Side-chain edits in a minibinder against a DUF4250 domain-containing protein

The target was a bacterial DUF4250 domain-containing protein.

Target sequence: MNREDVINMDANLLVSIMNMKLRDNYDSLQSLCYDLDLKEEDIVHRCKSIGYEYNKLHNQFKAF

Starting binder sequence: SLEEEFEEVKEELKNYGEDGKDIIKSLEEVRNAKTLKEQKNLTMALFKKVTDSNLPPKRKDKVLKFVAKFAIHVFDRIEEEEANQ

The two are predicted to dock like this:
Amino acid sequence: MNREDVINMDANLLVSIMNMKLRDNYDSLQSLCYDLDLKEEDIVHRCKSIGYEYNKLHNQFKAF
Amino acid sequence: SLEEEFEEVKEELKNYGEDGKDIIKSLEEVRNAKTLKEQKNLTMALFKKVTDSNLPPKRKDKVLKFVAKFAIHVFDRIEEEEANQ
């Protein structure tokens, strides 16, 4: 998954993929973005557009 | 395994009428894609189709989770092929 995919994929799919990776592979959004060379601001913006925010306590994007 | 889940999802969808049949057809199109790029595009389209379907919420959620898992697999394979070039 690359930066173009983050920009272009369905935002609901993006939330689902991010939450699976955060659950299974990464202890933070920052470590995920560093490892995959992704822009955190793009992910946060796309998820927020459909009512999801990153929750540090749960290490998950949650509906708000 | 991913293949076992694929077949389980298809079998369960047989119980959901025309929406189930349409989604099964799209799952087969994803499996039969000739390139990984085509498979990626079809998987993304399938996610939207399931989202927009009339499946009951619990069933829809299960199918969407499978499709997202399958999308991760396709992205990983694309990256592996690019790394080998």

Nothing was measured, and all structures and effects on binding are computed predictions.

The binder bearing p.Ala68Thr, in helix 4, was predicted to stick to the target far better than the starting design, the initial template. Ala68 had rested against target Met20. Threonine kept that contact, extended it to target Ser16 and Ile17, and hydrogen-bonded to Ser16. Binder Phe47 also gained contact with target Ser16, and binder Lys69 with target Met20. Threonine's hydroxyl and methyl groups probably suited this partly polar, partly hydrophobic patch. The candidate became the template.

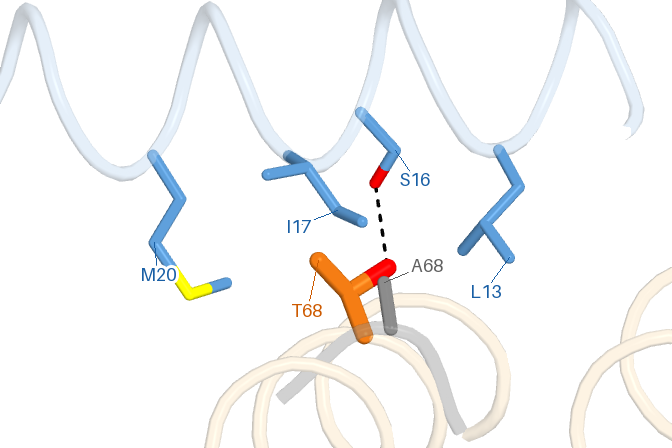
Edit p.Ala68Thr, with the old side chain in gray, the new one in orange, and target Leu13, Ser16, Ile17 and Met20 in blue. Throughout, dashed lines are the polar contacts of just the one model drawn; some don't hold up in repeat predictions, and the text doesn't count them.

With p.Phe47Ser, in helix 3, predicted binding improved relative to the template. The phenyl ring had lain against target Asn12, Leu13 and Ser16, whereas serine reached only Leu13. Binder Leu64 picked up target Asn12, while packing was lost between binder Phe75 and target Ile17 and between binder Glu79 and target Met1. These contacts did not readily explain the gain. The edit was carried forward.

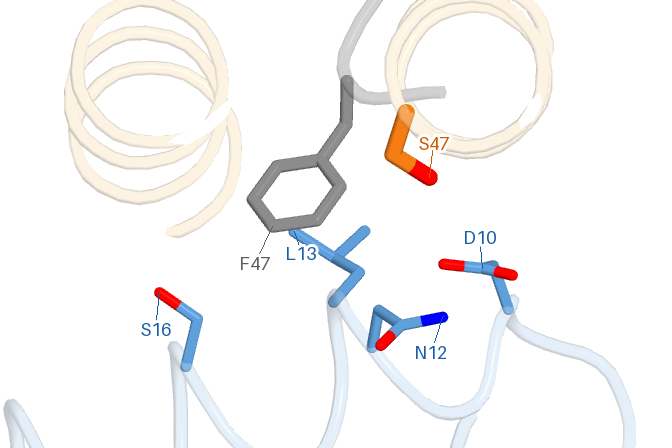
Edit p.Phe47Ser beside target Asp10, Asn12, Leu13 and Ser16.

For the p.Thr51Lys candidate, the interface was predicted to bind worse than the template's. Thr51, in helix 3, had only grazed target Asp10 and Asn12. Lysine settled against Asn12, and binder Leu64 lost its contact with that residue. The long, flexible side chain may simply have displaced a more useful interaction. Thr51 was retained.

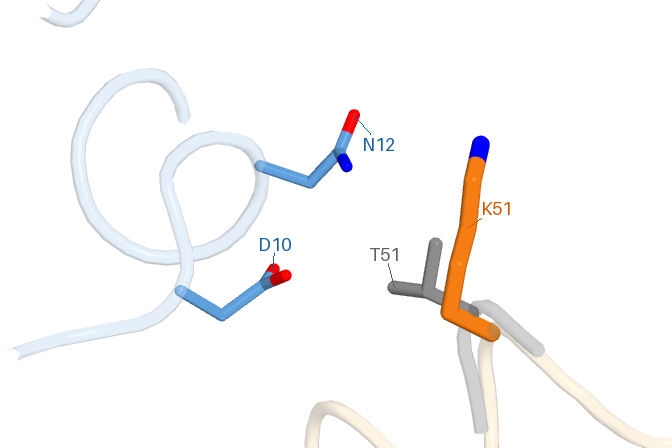
Edit p.Thr51Lys beside target Asp10 and Asn12.

The sequence containing p.Ser47Trp, p.Thr51Asn and p.Ala71Leu was predicted to bind more tightly than the template. Trp47 covered target Asn12 as well as Leu13, while Asn51 made no lasting contact with the target. In helix 4, where Ala71 had merely brushed target Ile17, Leu71 lay against target Leu13. Binder Leu64 lost target Asn12. Fuller burial of the hydrophobic Leu13 was a plausible cause of the gain, but no single edit could be credited. All three entered the template.

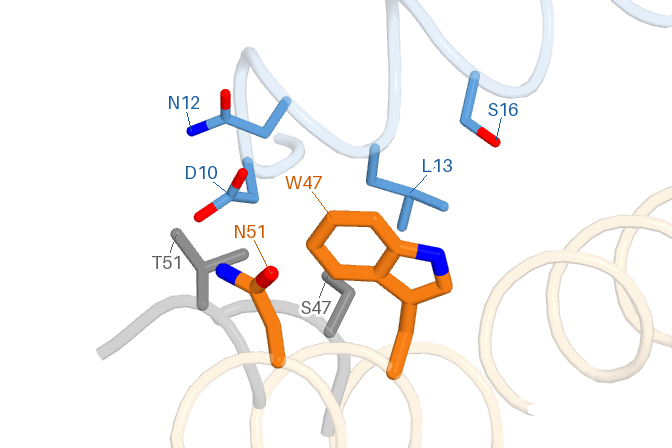
Edits p.Ser47Trp and p.Thr51Asn beside target Asp10, Asn12, Leu13 and Ser16.

The binder bearing p.Thr68Ile was expected to hold the target less well than the template. Isoleucine preserved the packing against target Ser16, Ile17 and Met20, but had no hydroxyl to hydrogen-bond with Ser16. A new contact between binder Trp47 and target Asp10 did not compensate. Since both side chains are beta-branched, the comparison suggested that threonine's polar group mattered along with its shape. The edit was dropped.

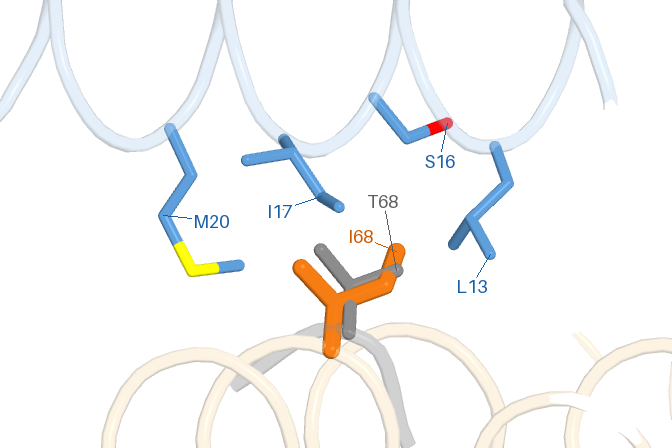
Edit p.Thr68Ile beside target Leu13, Ser16, Ile17 and Met20.

With p.Lys48Leu, in helix 3, computed binding improved over the template. Despite its complementary charge, Lys48 had made only glancing contact with target Asp10. Leucine packed against that residue, and binder Trp47 gained contact with target Ser16. A compact hydrophobic side chain may have fitted this spot more closely and helped seat the neighboring tryptophan. The edit was kept.

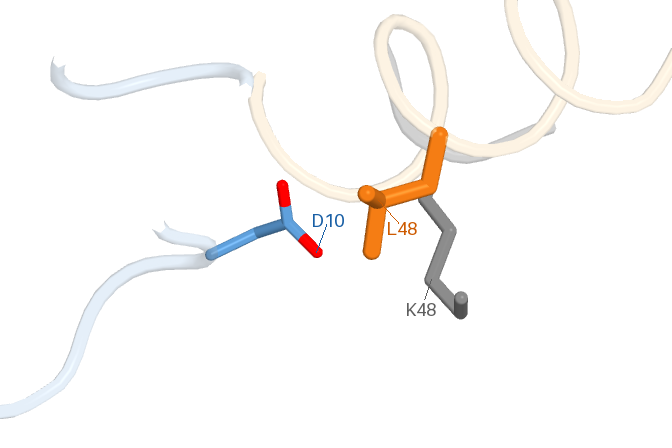
Edit p.Lys48Leu beside target Asp10.

For the p.Phe75Met candidate, the modelled interface bound about as well as the template's. Phe75, in helix 4, had contacted target Met1, Asp5 and Met9. Methionine kept Met1 and exchanged the others for target Ile17. A flexible hydrophobic chain could apparently replace the ring by finding different packing, but the template retained Phe75.

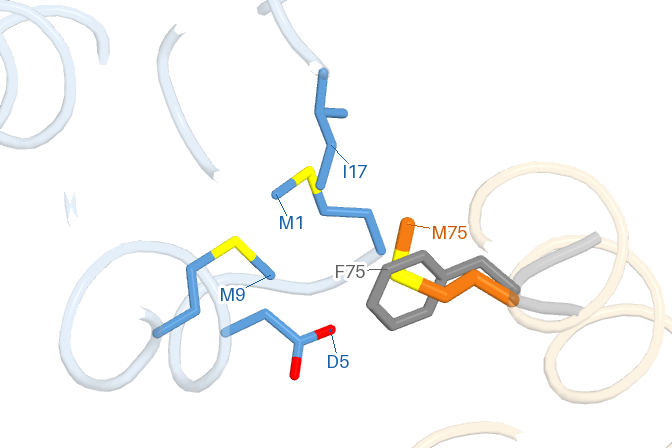
Edit p.Phe75Met beside target Met1, Asp5, Met9 and Ile17.

The sequence containing p.Ile72Val, in helix 4, was predicted to bind far more loosely than the template. Valine, one carbon smaller, still touched target Ile17 and Met20, but the surrounding contacts changed. Target Ser16 lost its hydrogen bond to binder Thr68 and its packing with binder Trp47, and target Leu13 lost binder Met44. Binder Trp47, Thr68 and Leu71 gained target Asp10, Leu13 and Ile17, respectively. The smaller residue may have let the helices settle into a poorer position. Ile72 stayed.

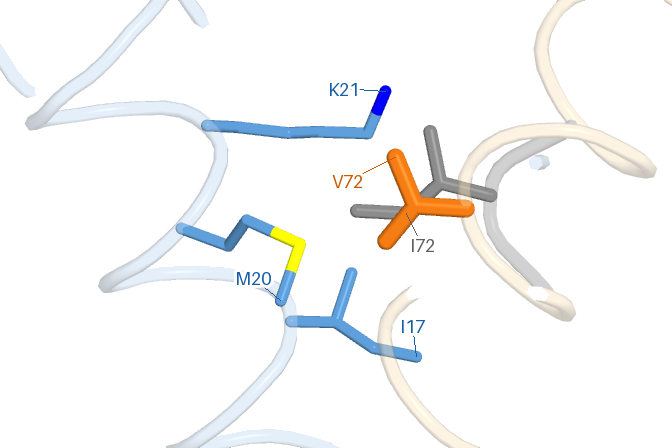
Edit p.Ile72Val beside target Ile17, Met20 and Lys21.

The binder bearing p.Lys40Tyr, in helix 3, was predicted to stick far less well than the template. Lys40 had formed a salt bridge with target Asp5, to which the uncharged tyrosine offered only a hydrogen bond. Binder Phe75 also lost target Asp5 and Met9, and binder Trp47 lost target Ser16. Both the missing charge pair and the disturbed packing probably contributed. The edit was discarded.

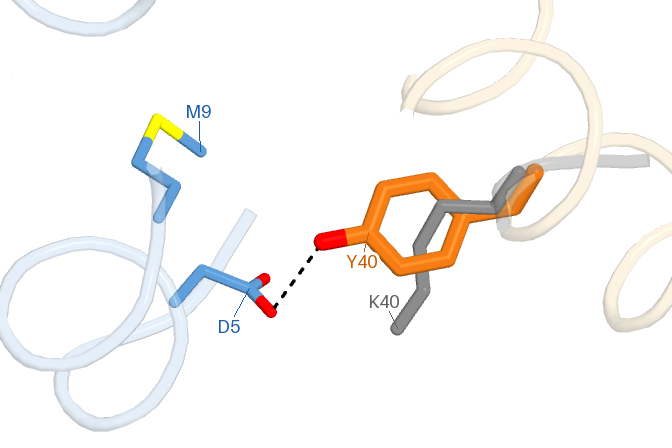
Edit p.Lys40Tyr beside target Asp5 and Met9.

With p.Ile72Arg, predicted binding deteriorated sharply relative to the template. Arginine gave up target Ile17 and lay along target Met20 and Lys21. It formed a salt bridge with target Asp24 and a hydrogen bond with target Asn25, but brought its positive charge near target Lys21 and Arg23. Although some contacts appeared elsewhere, target Ser16 and Leu13 lost the same partners as with valine. The new polar bonds seemingly could not offset charge repulsion and the loss of isoleucine's fit. The template was unchanged.

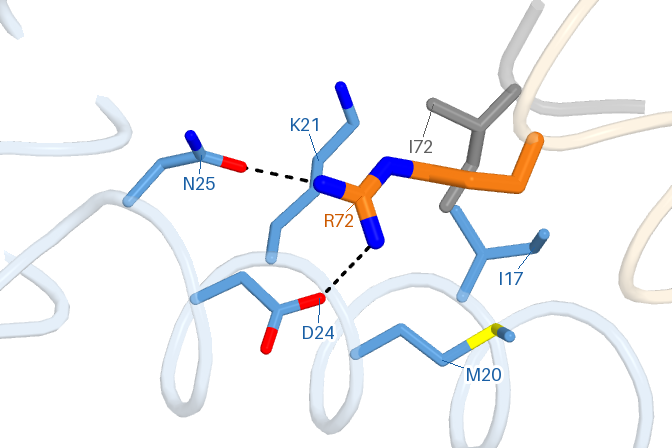
Edit p.Ile72Arg beside target Ile17, Met20, Lys21, Asp24 and Asn25.

For the candidate combining p.Trp47Asn, p.Leu71Phe and p.Phe75Leu, the interface was predicted to bind far worse than the template's. Trp47 had covered target Asn12, Leu13 and Ser16, Leu71 had met target Leu13, and Phe75 had met target Met1, Asp5 and Met9. The edited binder could not be placed reliably on the target, so the loss could not be traced to any contact or single edit. None was kept.

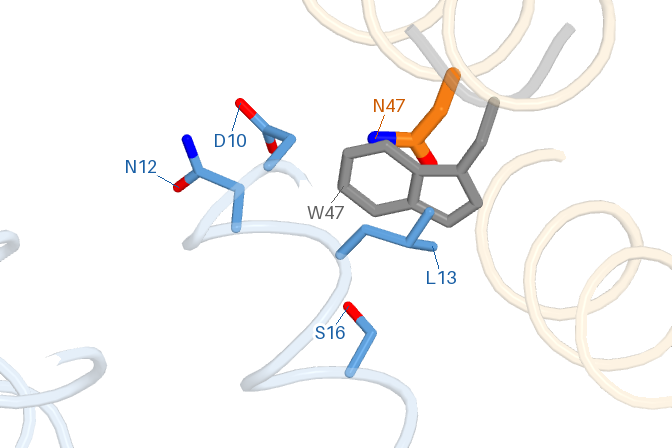
Edit p.Trp47Asn beside target Asp10, Asn12, Leu13 and Ser16.

The sequence containing p.Leu71Tyr was computed to bind much more weakly than the template. Leu71 had sat against target Leu13, but this candidate's bound arrangement was too uncertain to assign contacts to tyrosine. A bulky ring may not have fitted at this position, an inference consistent with the preceding candidate. Leu71 remained.

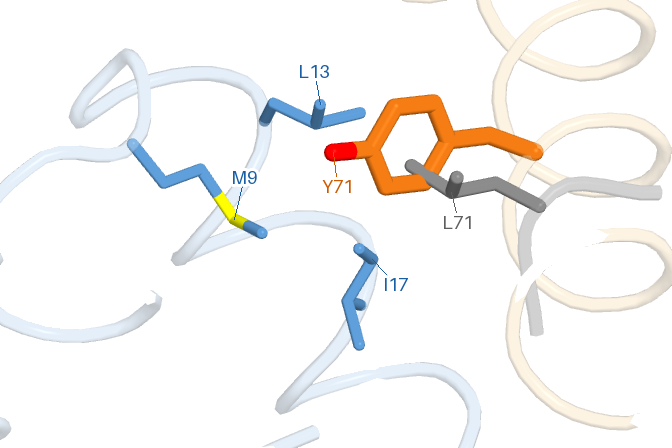
Edit p.Leu71Tyr beside target Met9, Leu13 and Ile17.

The binder bearing p.Leu48Arg was expected to stick less well than the template. Arginine replaced leucine's packing against target Asp10 with a salt bridge, and binder Lys65 gained target Met20. However, binder Met44 lost target Leu13, and target Ser16 lost both its contact with binder Trp47 and its hydrogen bond to binder Thr68. The charge pair appeared to be worth less than the contacts given up, and Leu48 was retained.

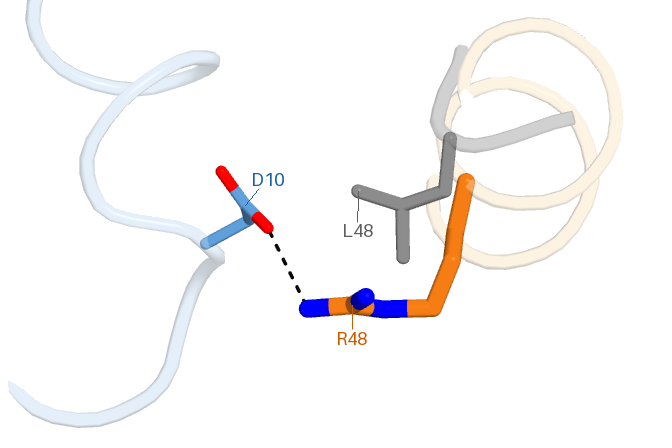
Edit p.Leu48Arg beside target Asp10.

With p.Met44Ile, p.Ile72Trp and p.Phe75Gly together, predicted binding fell far below that of the template. In helix 3, Ile44 kept methionine's contact with target Leu13 but lost target Met9. Trp72 spread beyond target Ile17 and Met20 to Met1, Lys21 and Leu36, whereas Gly75 lost target Asp5 and Met9 and scarcely reached Met1. Binder Asp76 and Glu79 gained hydrogen bonds to the backbone of target Met1 and Asn2, respectively. Uncovering target Met9 may have outweighed these additions, although the edits' effects could not be separated. All three were dropped.

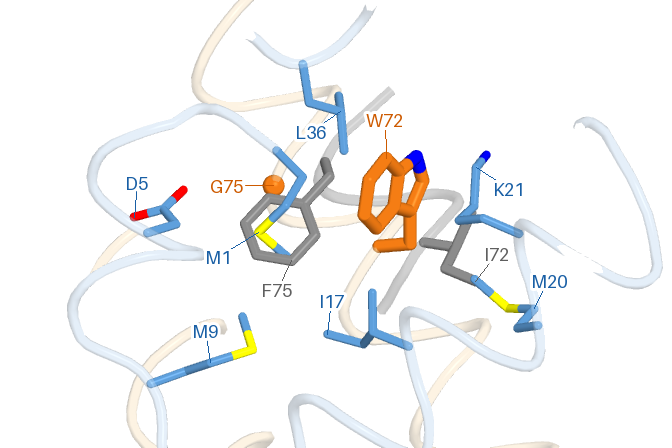
Edits p.Ile72Trp and p.Phe75Gly beside target Met1, Asp5, Met9, Ile17, Met20, Lys21 and Leu36.

For the p.Trp47Val candidate, the modelled interface bound far worse than the template's. Valine touched target Leu13 but no longer reached Asn12 or Ser16. The hydrogen bond between binder Thr68 and target Ser16 disappeared, as did the contact between binder Lys69 and target Met20. In this template, the broad indole ring may have supported helix 4's contacts as well as making its own. Trp47 stayed.

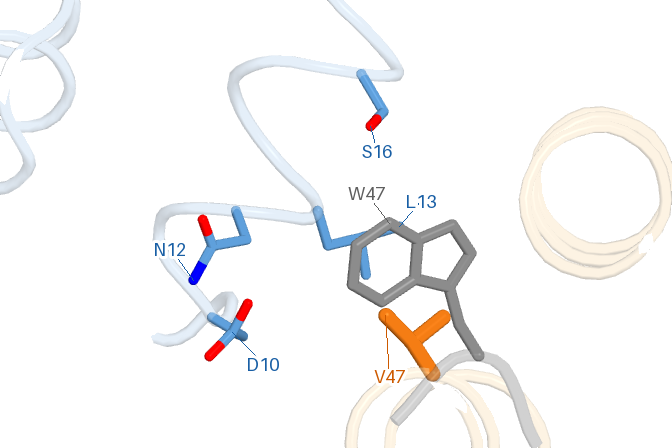
Edit p.Trp47Val beside target Asp10, Asn12, Leu13 and Ser16.

The sequence containing p.Trp47Met was predicted to bind far more loosely than the template. Methionine likewise retained only target Leu13. Binder Met44 exchanged target Leu13 for Asn8, binder Lys40 added packing against target Asp5, and binder Glu79 lost its hydrogen bond to the backbone of target Met1. Hydrophobicity alone apparently could not replace tryptophan, and the edit was discarded. Size was not a complete explanation either, since serine had outperformed phenylalanine here in an earlier template.

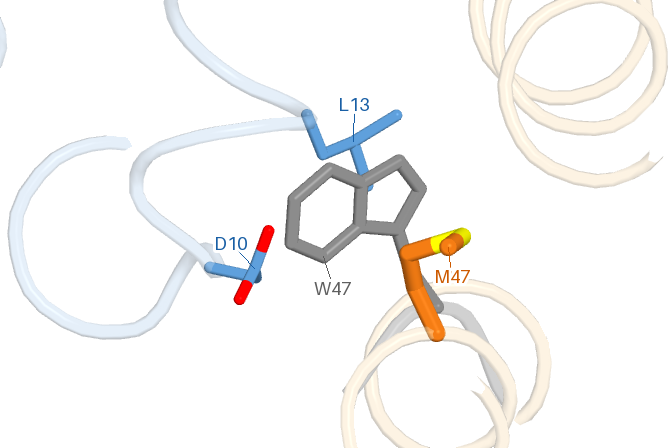
Edit p.Trp47Met beside target Asp10 and Leu13, with the old binder superimposed on the new pose.

The best design overall was the template established by p.Lys48Leu. Relative to the start, it carried p.Phe47Trp, p.Lys48Leu, p.Thr51Asn, p.Ala68Thr and p.Ala71Leu. It was predicted to bind far better than the starting design, through a confidently modelled interface.

Final binder sequence: SLEEEFEEVKEELKNYGEDGKDIIKSLEEVRNAKTLKEQKNLTMALWLKVNDSNLPPKRKDKVLKFVTKFLIHVFDRIEEEEANQ

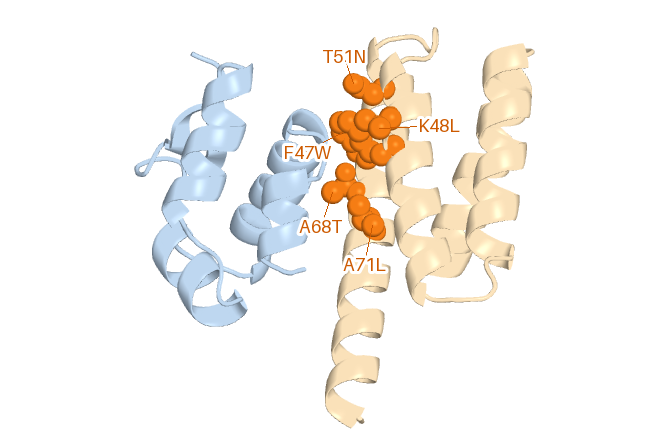
The final complex, with the target in pale blue, the binder in pale orange and the side chains that differ from the start as orange spheres.

The predictions favored a binder whose helices 3 and 4 covered target Met9, Leu13, Ile17 and Met20 with closely fitting hydrophobic side chains, alongside polar bonds to target Asp5 and Ser16. On binder helix 3, this meant a positive Lys40 paired with target Asp5, a broad Trp47 over target Asn12, Leu13 and Ser16, and a nonpolar Leu48 against target Asp10. On helix 4, it meant the hydroxyl of Thr68 bonded to target Ser16, aliphatic Leu71 and Ile72, and a sizeable hydrophobic residue, phenylalanine or methionine, at position 75. Binder Met44, Lys69 and Glu79 also made contacts but were not tested individually. The predictions disfavored tyrosine at binder position 40 or 71, valine or methionine at 47, a positive charge at 48 or 51, isoleucine at 68, and valine or arginine at 72. They also disfavored added packing or salt bridges that came at the expense of the hydrogen bond to target Ser16.